Interviewer: The binder covers a surface of greasy helical side chains and more polar loops on a bacterial PadR family transcriptional regulator.

The target's sequence is: MAAPKNKGYRHLPAFILLAAAQAPGHGADLLARIRSLLPEASLDSGAVYRTLNALEREGELAATWDTAGPGPARKVYRLTPPGWERLDFWRADIAHRLTLLGRFLEAASNVQAARPGPQTDAAPSGESARI

The starting design, an 80-residue minibinder, is: SSNLPPAEQVAILIDVVKAMYNRTKAAKEAAGGKDEDDYNNKLKMLKRVLKALKKAAKGSEAEQKEAVLRALLVLLLIFD

The two are predicted to dock like this:
Amino acid sequence: MAAPKNKGYRHLPAFILLAAAQAPGHGADLLARIRSLLPEASLDSGAVYRTLNALEREGELAATWDTAGPGPARKVYRLTPPGWERLDFWRADIAHRLTLLGRFLEAASNVQAARPGPQTDAAPSGESARI
Amino acid sequence: SSNLPPAEQVAILIDVVKAMYNRTKAAKEAAGGKDEDDYNNKLKMLKRVLKALKKAAKGSEAEQKEAVLRALLVLLLIFD
Repeated sequence: MAAPKNKGYRHLPAFILLAAAQAPGHGADLLARIRSLLPEASLDSGAVYRTLNALEREGELAATWDTAGPGPARKVYRLTPPGWERLDFWRADIAHRLTLLGRFLEAASNVQAARPGPQTDAAPSGESARI
Repeated sequence: SSNLPPAEQVAILIDVVKAMYNRTKAAKEAAGGKDEDDYNNKLKMLKRVLKALKKAAKGSEAEQKEAVLRALLVLLLIFD
């Protein structure tokens, strides 16, 4: 298992694009949508805004300024056609990774089931454990 | 899409998340204070996932399936 790198989050762009695909929104709206999907997420706003700026520069998000409310103007981010294409790329990448993880979990289970020990004396009830 | 029972998937993921927590903690210590907030955020997320998996281990099949999905998504968010 590789140690985590601290230079960013590989899949944060995928979650931001997904959140923007649900509806246009401010950075805070997009972060809230990510947290709704992943209650355990604890991303600071700096990481989110750096990624938003990169996605905007690369043309996957487009922004307009919202000046209607009190306080300073805020950007509203929208998913662009290149952003939709990139989101589909991330969907396929994540699907592939889930397949690999499923194969790993299955192999790990097979090794555990084959482990030598006194568990073989309980084998008559193994049918229910396989369902 | 795994054929493993959800309870077994939870047990395996508990071990995986513990290992990732320990490696992230070691990386934080090796960094000597550099990127402290980023490391602390990752450790916080991993601890929350571990707590959810341990709770799900004692829960229904539906709770176990949900906890497995959330754990995998958080790991995808944090790591390559």

How do they meet?

Designer: The binder's first and third helices lie against the target's helices, while its second runs along the loops. All structures and binding changes here come from computation, not measurement. I give binder residues by position; names such as Y9 always mean target residues.

Interviewer: The first step makes K to R at position 18 and D to F at position 80. What happens?

Designer: The lysine has no lasting contact, while the aspartate touches R10 and has a backbone hydrogen bond with R97. Predicted affinity hardly moves, so the start remains the current lead. The arginine grazes the target's tail, and the phenylalanine keeps the backbone bond, which apparently needs no acidic side chain.

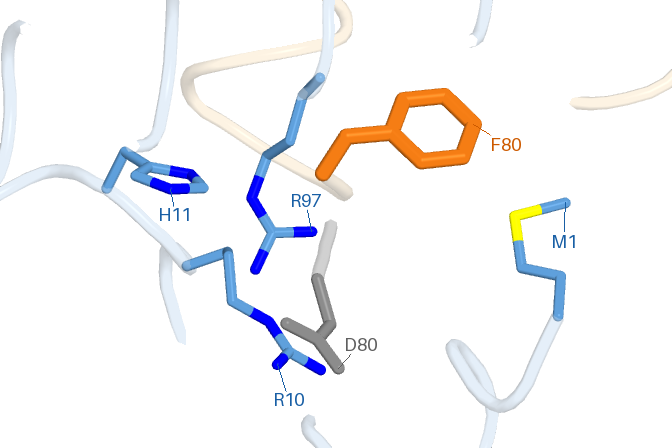
D to F at position 80 near target R10, H11 and R97, with the old side chain gray, the new one orange and target residues blue. In every panel, a dashed line is a polar contact in that particular model; the text counts only contacts that most of the models share.

Interviewer: What about D to F at position 38 with L to K at position 72?

Designer: The aspartate sits near the like-charged D44, and the leucine touches L98 and L101. The pair is predicted to strengthen binding and is carried forward. The ring lies along K7, G8 and Y9, while the lysine keeps both leucine partners. Trading repulsion for packing may explain the gain, though the substitutions arrive together.

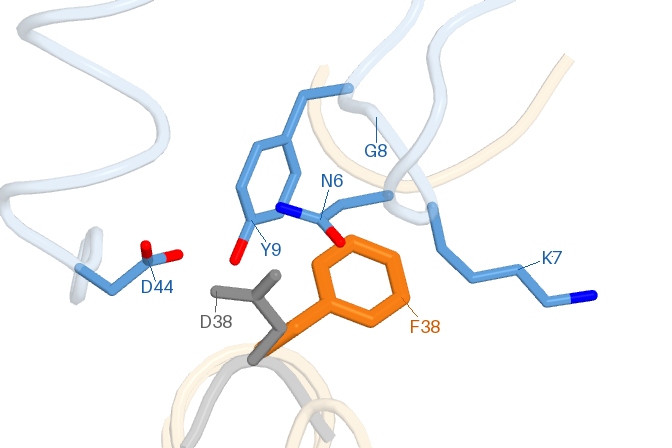
D to F at position 38, with target K7, G8, Y9 and D44.

Interviewer: And K to R at position 18 with F to D at position 38?

Designer: The lysine has no steady partner; the ring covers K7 through Y9. Predicted binding is about level, and the current lead stays. The arginine finds no partner and the aspartate only brushes Y9, leaving the ring's value uncertain.

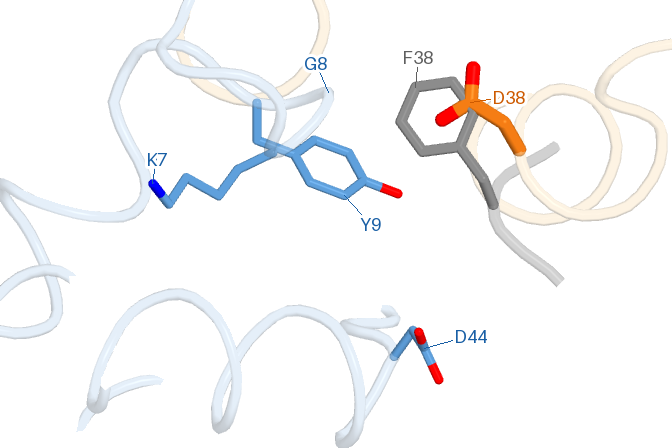
F to D at position 38, with target K7, G8, Y9 and D44.

Interviewer: How do K to M at position 18 and I to F at position 78 fare?

Designer: Only the isoleucine, on the third helix, reaches the target, grazing Y9. This step is expected to hurt and is dropped. The methionine stays clear, and the ring meets L43 while position 45 loses Y9, suggesting that extra bulk disturbs nearby packing.

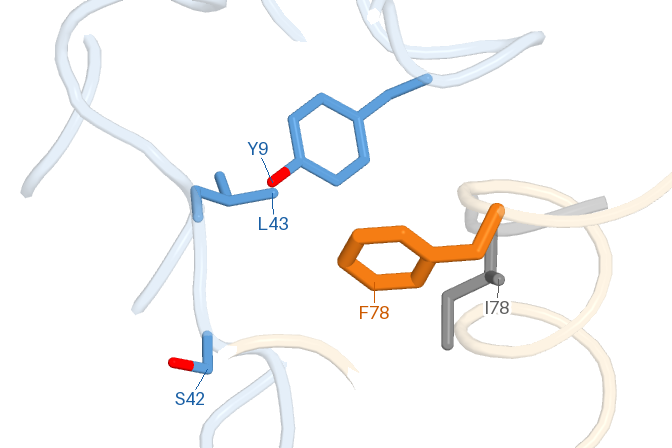
I to F at position 78, beside target Y9, S42 and L43.

Interviewer: What of N to L at position 41 and D to E at position 80?

Designer: The asparagine hydrogen-bonds to S42, and the aspartate meets R10 and R97. The pair is predicted to be tolerated, without displacing the current lead. The leucine touches S42 and D44, and the glutamate forms a salt bridge with R97. Position 48 shifts its hydrogen bond from A41 to S42, so gains and losses may cancel.

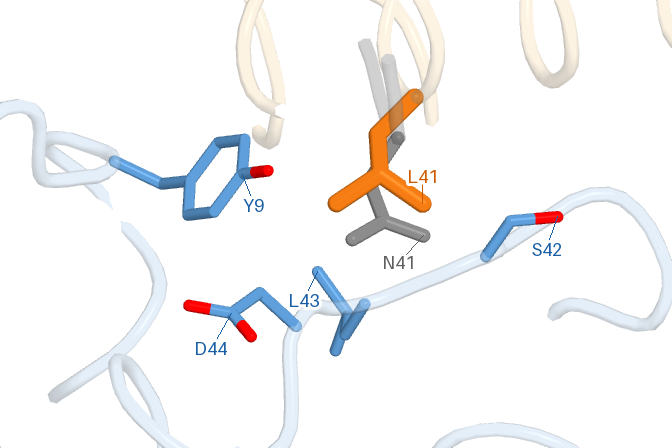
N to L at position 41, near target S42, L43 and D44.

Interviewer: Next come V to I at position 74 and L to Y at position 77.

Designer: On the third helix, the valine skims L38 and E40, and the leucine rests against L12 and F15. Predicted affinity decreases, so neither is kept. The isoleucine reaches L38, E40 and A41, and the tyrosine adds Y9 and L43, but position 41 loses packing against S42. A larger, more polar ring may suit this greasy spot poorly.

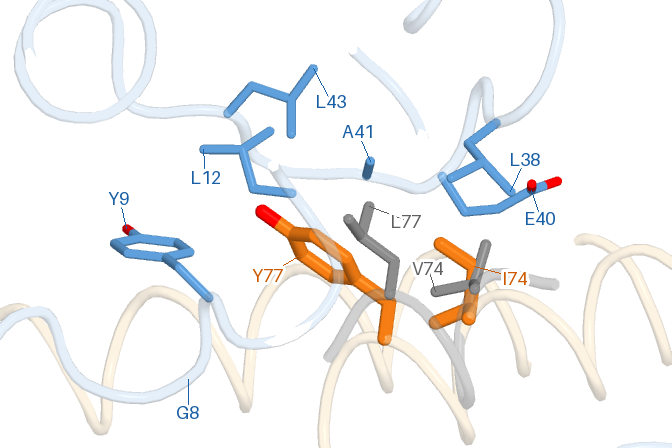
L to Y at position 77 and V to I at position 74, among target Y9, L12, L38 and L43.

Interviewer: And F to D at position 38 with V to T at position 49?

Designer: The ring lies along K7 through Y9, and the valine touches E40. Little change in binding is expected, and the current lead stands. The aspartate sits near D44 again, the threonine hardly reaches E40, and position 70 gains L38, perhaps offsetting the losses.

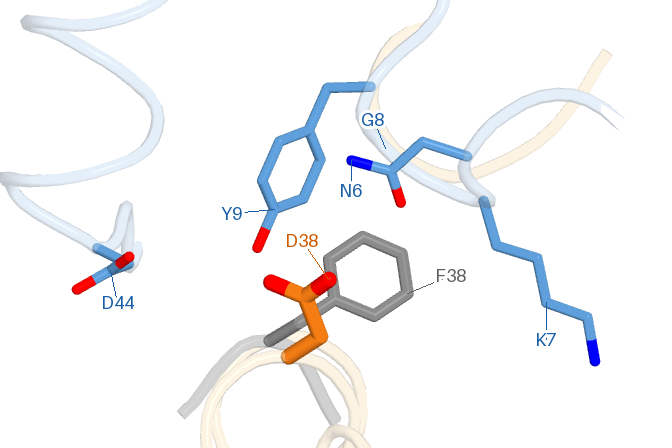
F to D at position 38, beside target N6 through Y9 and D44.

Interviewer: Suppose V to T at position 49 comes with I to L at position 12?

Designer: The valine touches E40; the isoleucine, on the first helix, touches L105 and S109. This design is predicted to bind more tightly and becomes the current lead. The leucine keeps L105, the threonine eases off E40, and position 70 again gains L38. These contacts don't clearly explain the improvement.

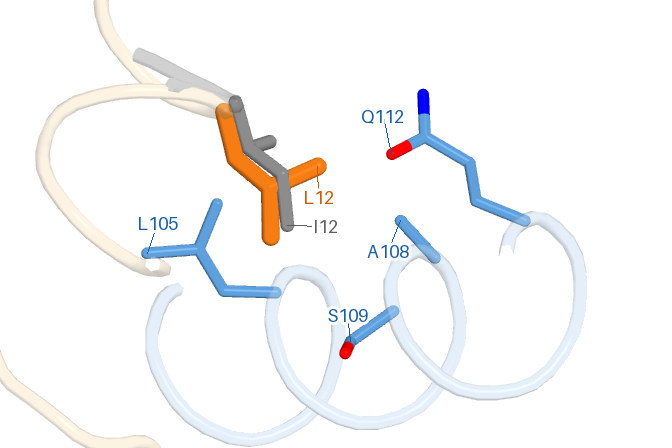
I to L at position 12, with target L105, A108 and S109.

Interviewer: What follows from D to K at position 37 and M to Q at position 45?

Designer: On the second helix, the aspartate grazes D44, and the methionine nestles among Y9, A41 and S42. The step is predicted to weaken binding and is discarded. The lysine forms a salt bridge with D44 and the glutamine hydrogen-bonds to the S42 backbone, but positions 38 and 45 both lose Y9. The polar bonds seem not to repay that packing.

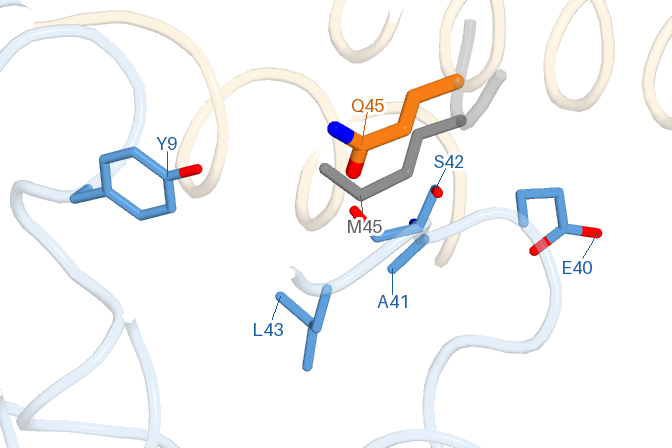
M to Q at position 45, among target Y9, A41 and S42.

Interviewer: How about D to Q at position 35 with V to I at position 74?

Designer: The aspartate, in a loop, touches K7, and the valine touches L38. Predicted affinity increases, and both substitutions are kept. The glutamine only skims K7, while the isoleucine spans L38, E40 and A41. Its extra carbon plausibly fills space, a benefit the tyrosine may have masked earlier, though it is never tried alone.

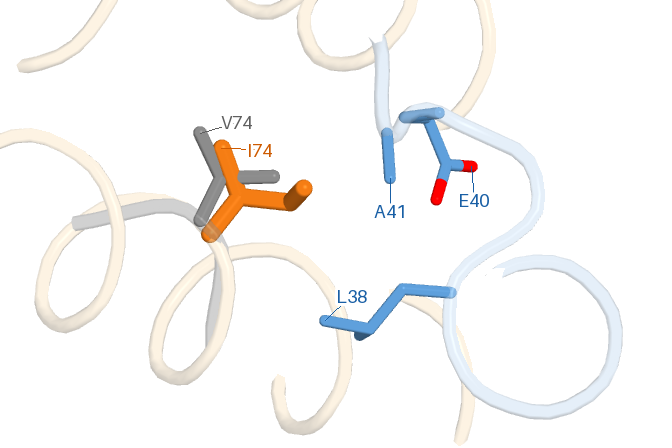
V to I at position 74, beside target L38, E40 and A41.

Interviewer: What does F to D at position 38 do by itself?

Designer: The ring still covers K7, G8 and Y9. Replacing it is predicted to be damaging, so it stays. The aspartate offers just a hydrogen bond to Y9. Packing appears to matter in this design, although the level results earlier suggest its value depends on the rest of the sequence.

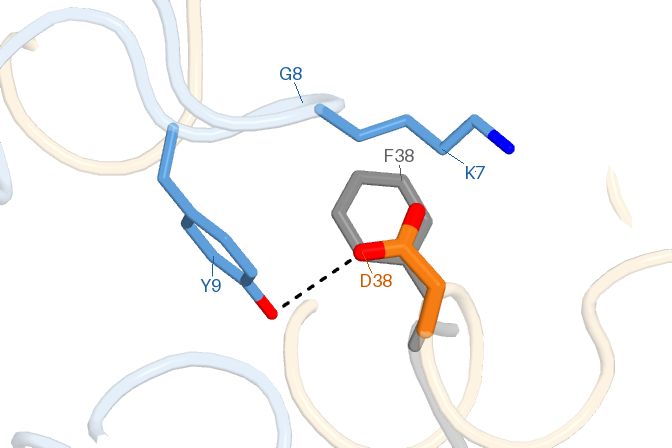
F to D at position 38, against target K7, G8 and Y9.

Interviewer: Then K to Q at position 44 and L to S at position 76?

Designer: The lysine touches S42. The leucine lies against R97, L98 and L101, with a backbone hydrogen bond to H11. Predicted affinity decreases sharply, and the pair is dropped. The glutamine adds a hydrogen bond to S42, but the serine keeps only the backbone bond, making lost hydrophobic packing the likely cause.

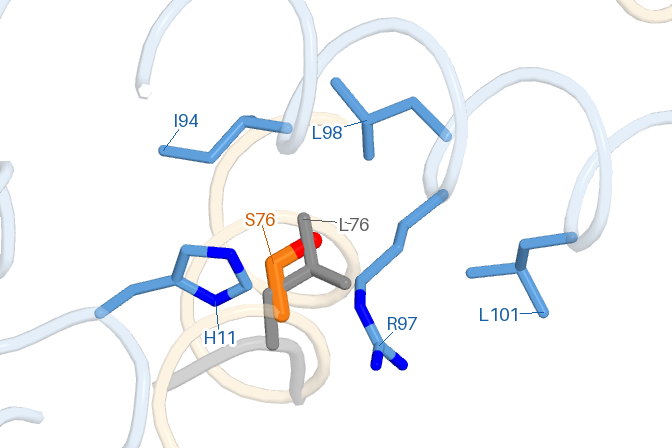
L to S at position 76, with target H11, R97, L98 and L101.

Interviewer: And S to Q at position 1?

Designer: That serine just brushes E106. The substitution is predicted to be neutral and isn't adopted. The glutamine reaches T99, but a contact from a probably mobile chain end may be worth little.

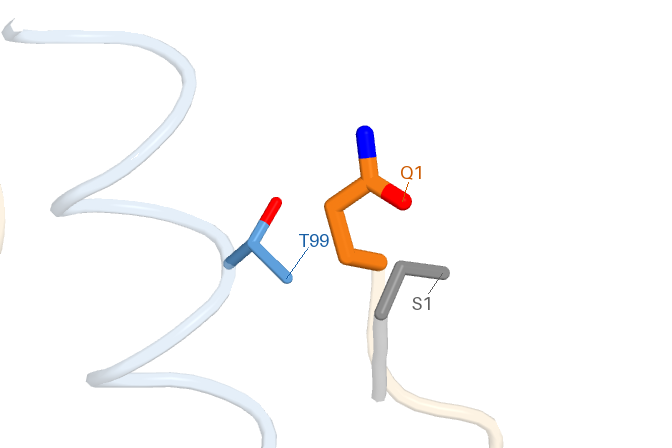
S to Q at position 1, near target T99.

Interviewer: What about L to Q at position 4 with L to P at position 13?

Designer: Both leucines touch L105, and position 4 also meets E106 and S109. This variant is predicted to bind far more weakly and is set aside. Neither replacement holds a steady contact, and position 76 shifts off L98 and L101. Beyond the lost hydrophobic cover, proline may distort the first helix.

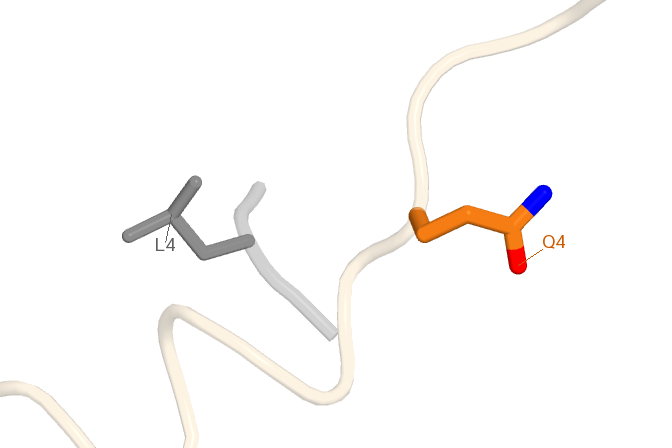
L to Q at position 4, with the old binder overlaid on the new pose and no target residue near enough to draw.

Interviewer: How do S to H at position 2 and R to M at position 70 turn out?

Designer: The serine touches G102; the arginine lies against P39 and forms a salt bridge with E40. Together they are expected to hurt badly, so neither substitution is kept. The histidine has no stable partner, and the methionine touches L38 and P39 but cannot pair with E40. Losing that bridge, plus some packing at positions 73 and 74, probably contributes.

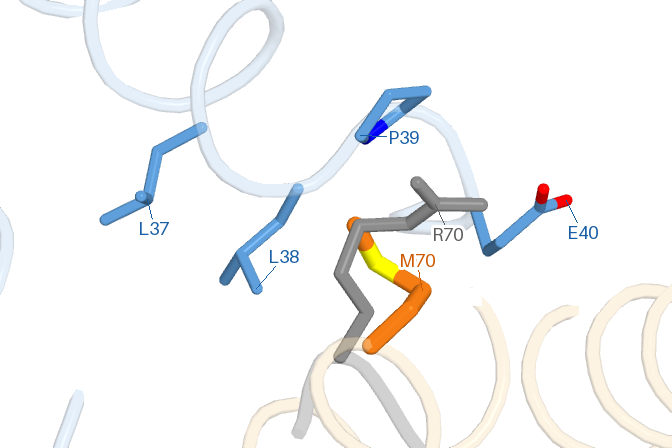
R to M at position 70, beside target L38, P39 and E40.

Interviewer: Take F to K at position 38 with D to W at position 80.

Designer: The ring covers K7 through Y9, and the aspartate touches R10. The step is predicted to weaken binding, leaving the current lead in place. The tryptophan reaches R97 and L101 and has a backbone hydrogen bond with R10, but the lysine merely grazes G8 and Y9. The loss along that loop may outweigh the additions.

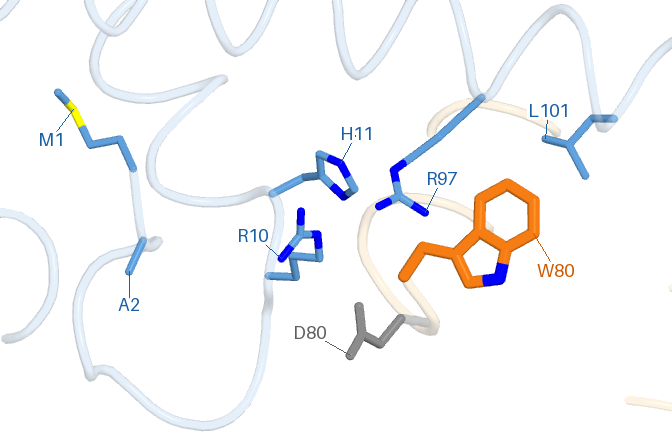
D to W at position 80, near target R10, R97 and L101.

Interviewer: And Q to F at position 35 with I to V at position 78?

Designer: The glutamine skims K7 and the isoleucine skims Y9. Predicted affinity is essentially unchanged, and neither is carried forward. The ring settles against K5 and K7, while the valine has no steady contact and position 76 loses L101, possibly an even trade.

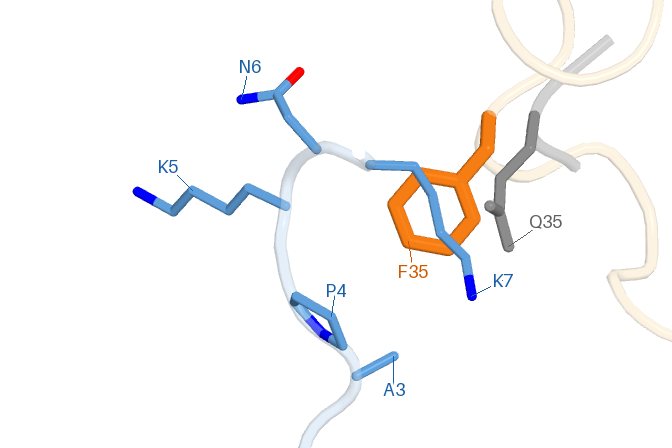
Q to F at position 35, alongside target K5, N6 and K7.

Interviewer: What does L to S at position 73 do?

Designer: That leucine, on the third helix, sits against F15 and L38. The substitution is predicted to be severely damaging and is rejected. The serine keeps only L38, while position 13 loses L105 and position 76 loses L101. The leucine therefore seems to anchor packing beyond its own site.

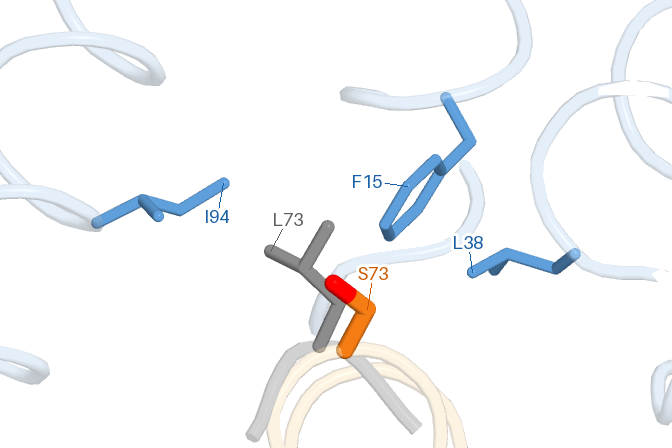
L to S at position 73, among target F15, L38 and I94.

Interviewer: And A to V at position 67?

Designer: The alanine, also on the third helix, has no lasting target contact. The change is predicted to be advantageous and joins the current lead. The valine has no lasting contact either, so the interface doesn't explain this result.

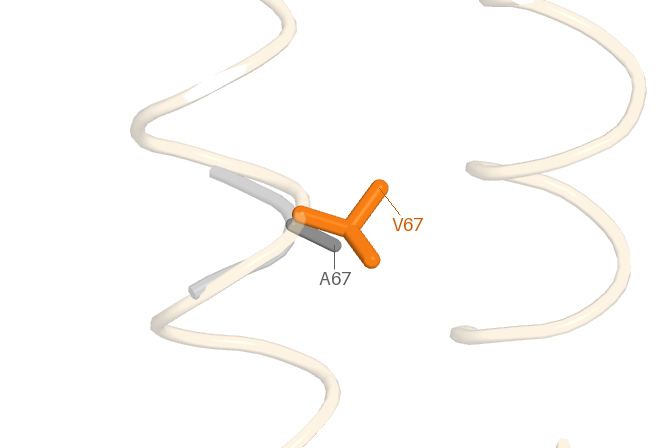
A to V at position 67, with no target residue close enough to show.

Interviewer: Which design comes out best overall?

Designer: That one, which is predicted to bind far more tightly than the start. It carries L at position 12, Q at 35, F at 38, T at 49, V at 67, K at 72 and I at 74.

Its sequence is: SSNLPPAEQVALLIDVVKAMYNRTKAAKEAAGGKQEDFYNNKLKMLKRTLKALKKAAKGSEAEQKEVVLRAKLILLLIFD

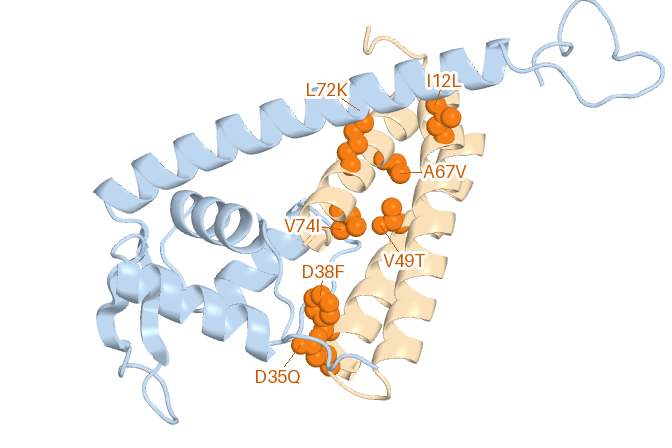
The whole final complex, with the target pale blue, the binder pale orange and side chains that differ from the start as orange spheres.

Interviewer: So what does this target want from a binder?

Designer: The predictions favor a hydrophobic face on the third helix, most clearly leucine at position 73 against F15 and L38. Paired substitutions also point to leucines at 76 and 77, isoleucine at 74, arginine at 70 for E40, and leucines at 4, 12 and 13 over L105. Along the target's loops, they favor phenylalanine at 38 and methionine at 45, both against Y9. Away from the interface, they prefer valine to alanine at 67.

They argue against polar replacements at those hydrophobic sites, proline in the first helix, and probably aromatic rings at 77 or 78. New hydrogen bonds or salt bridges are not expected to make up for lost central packing.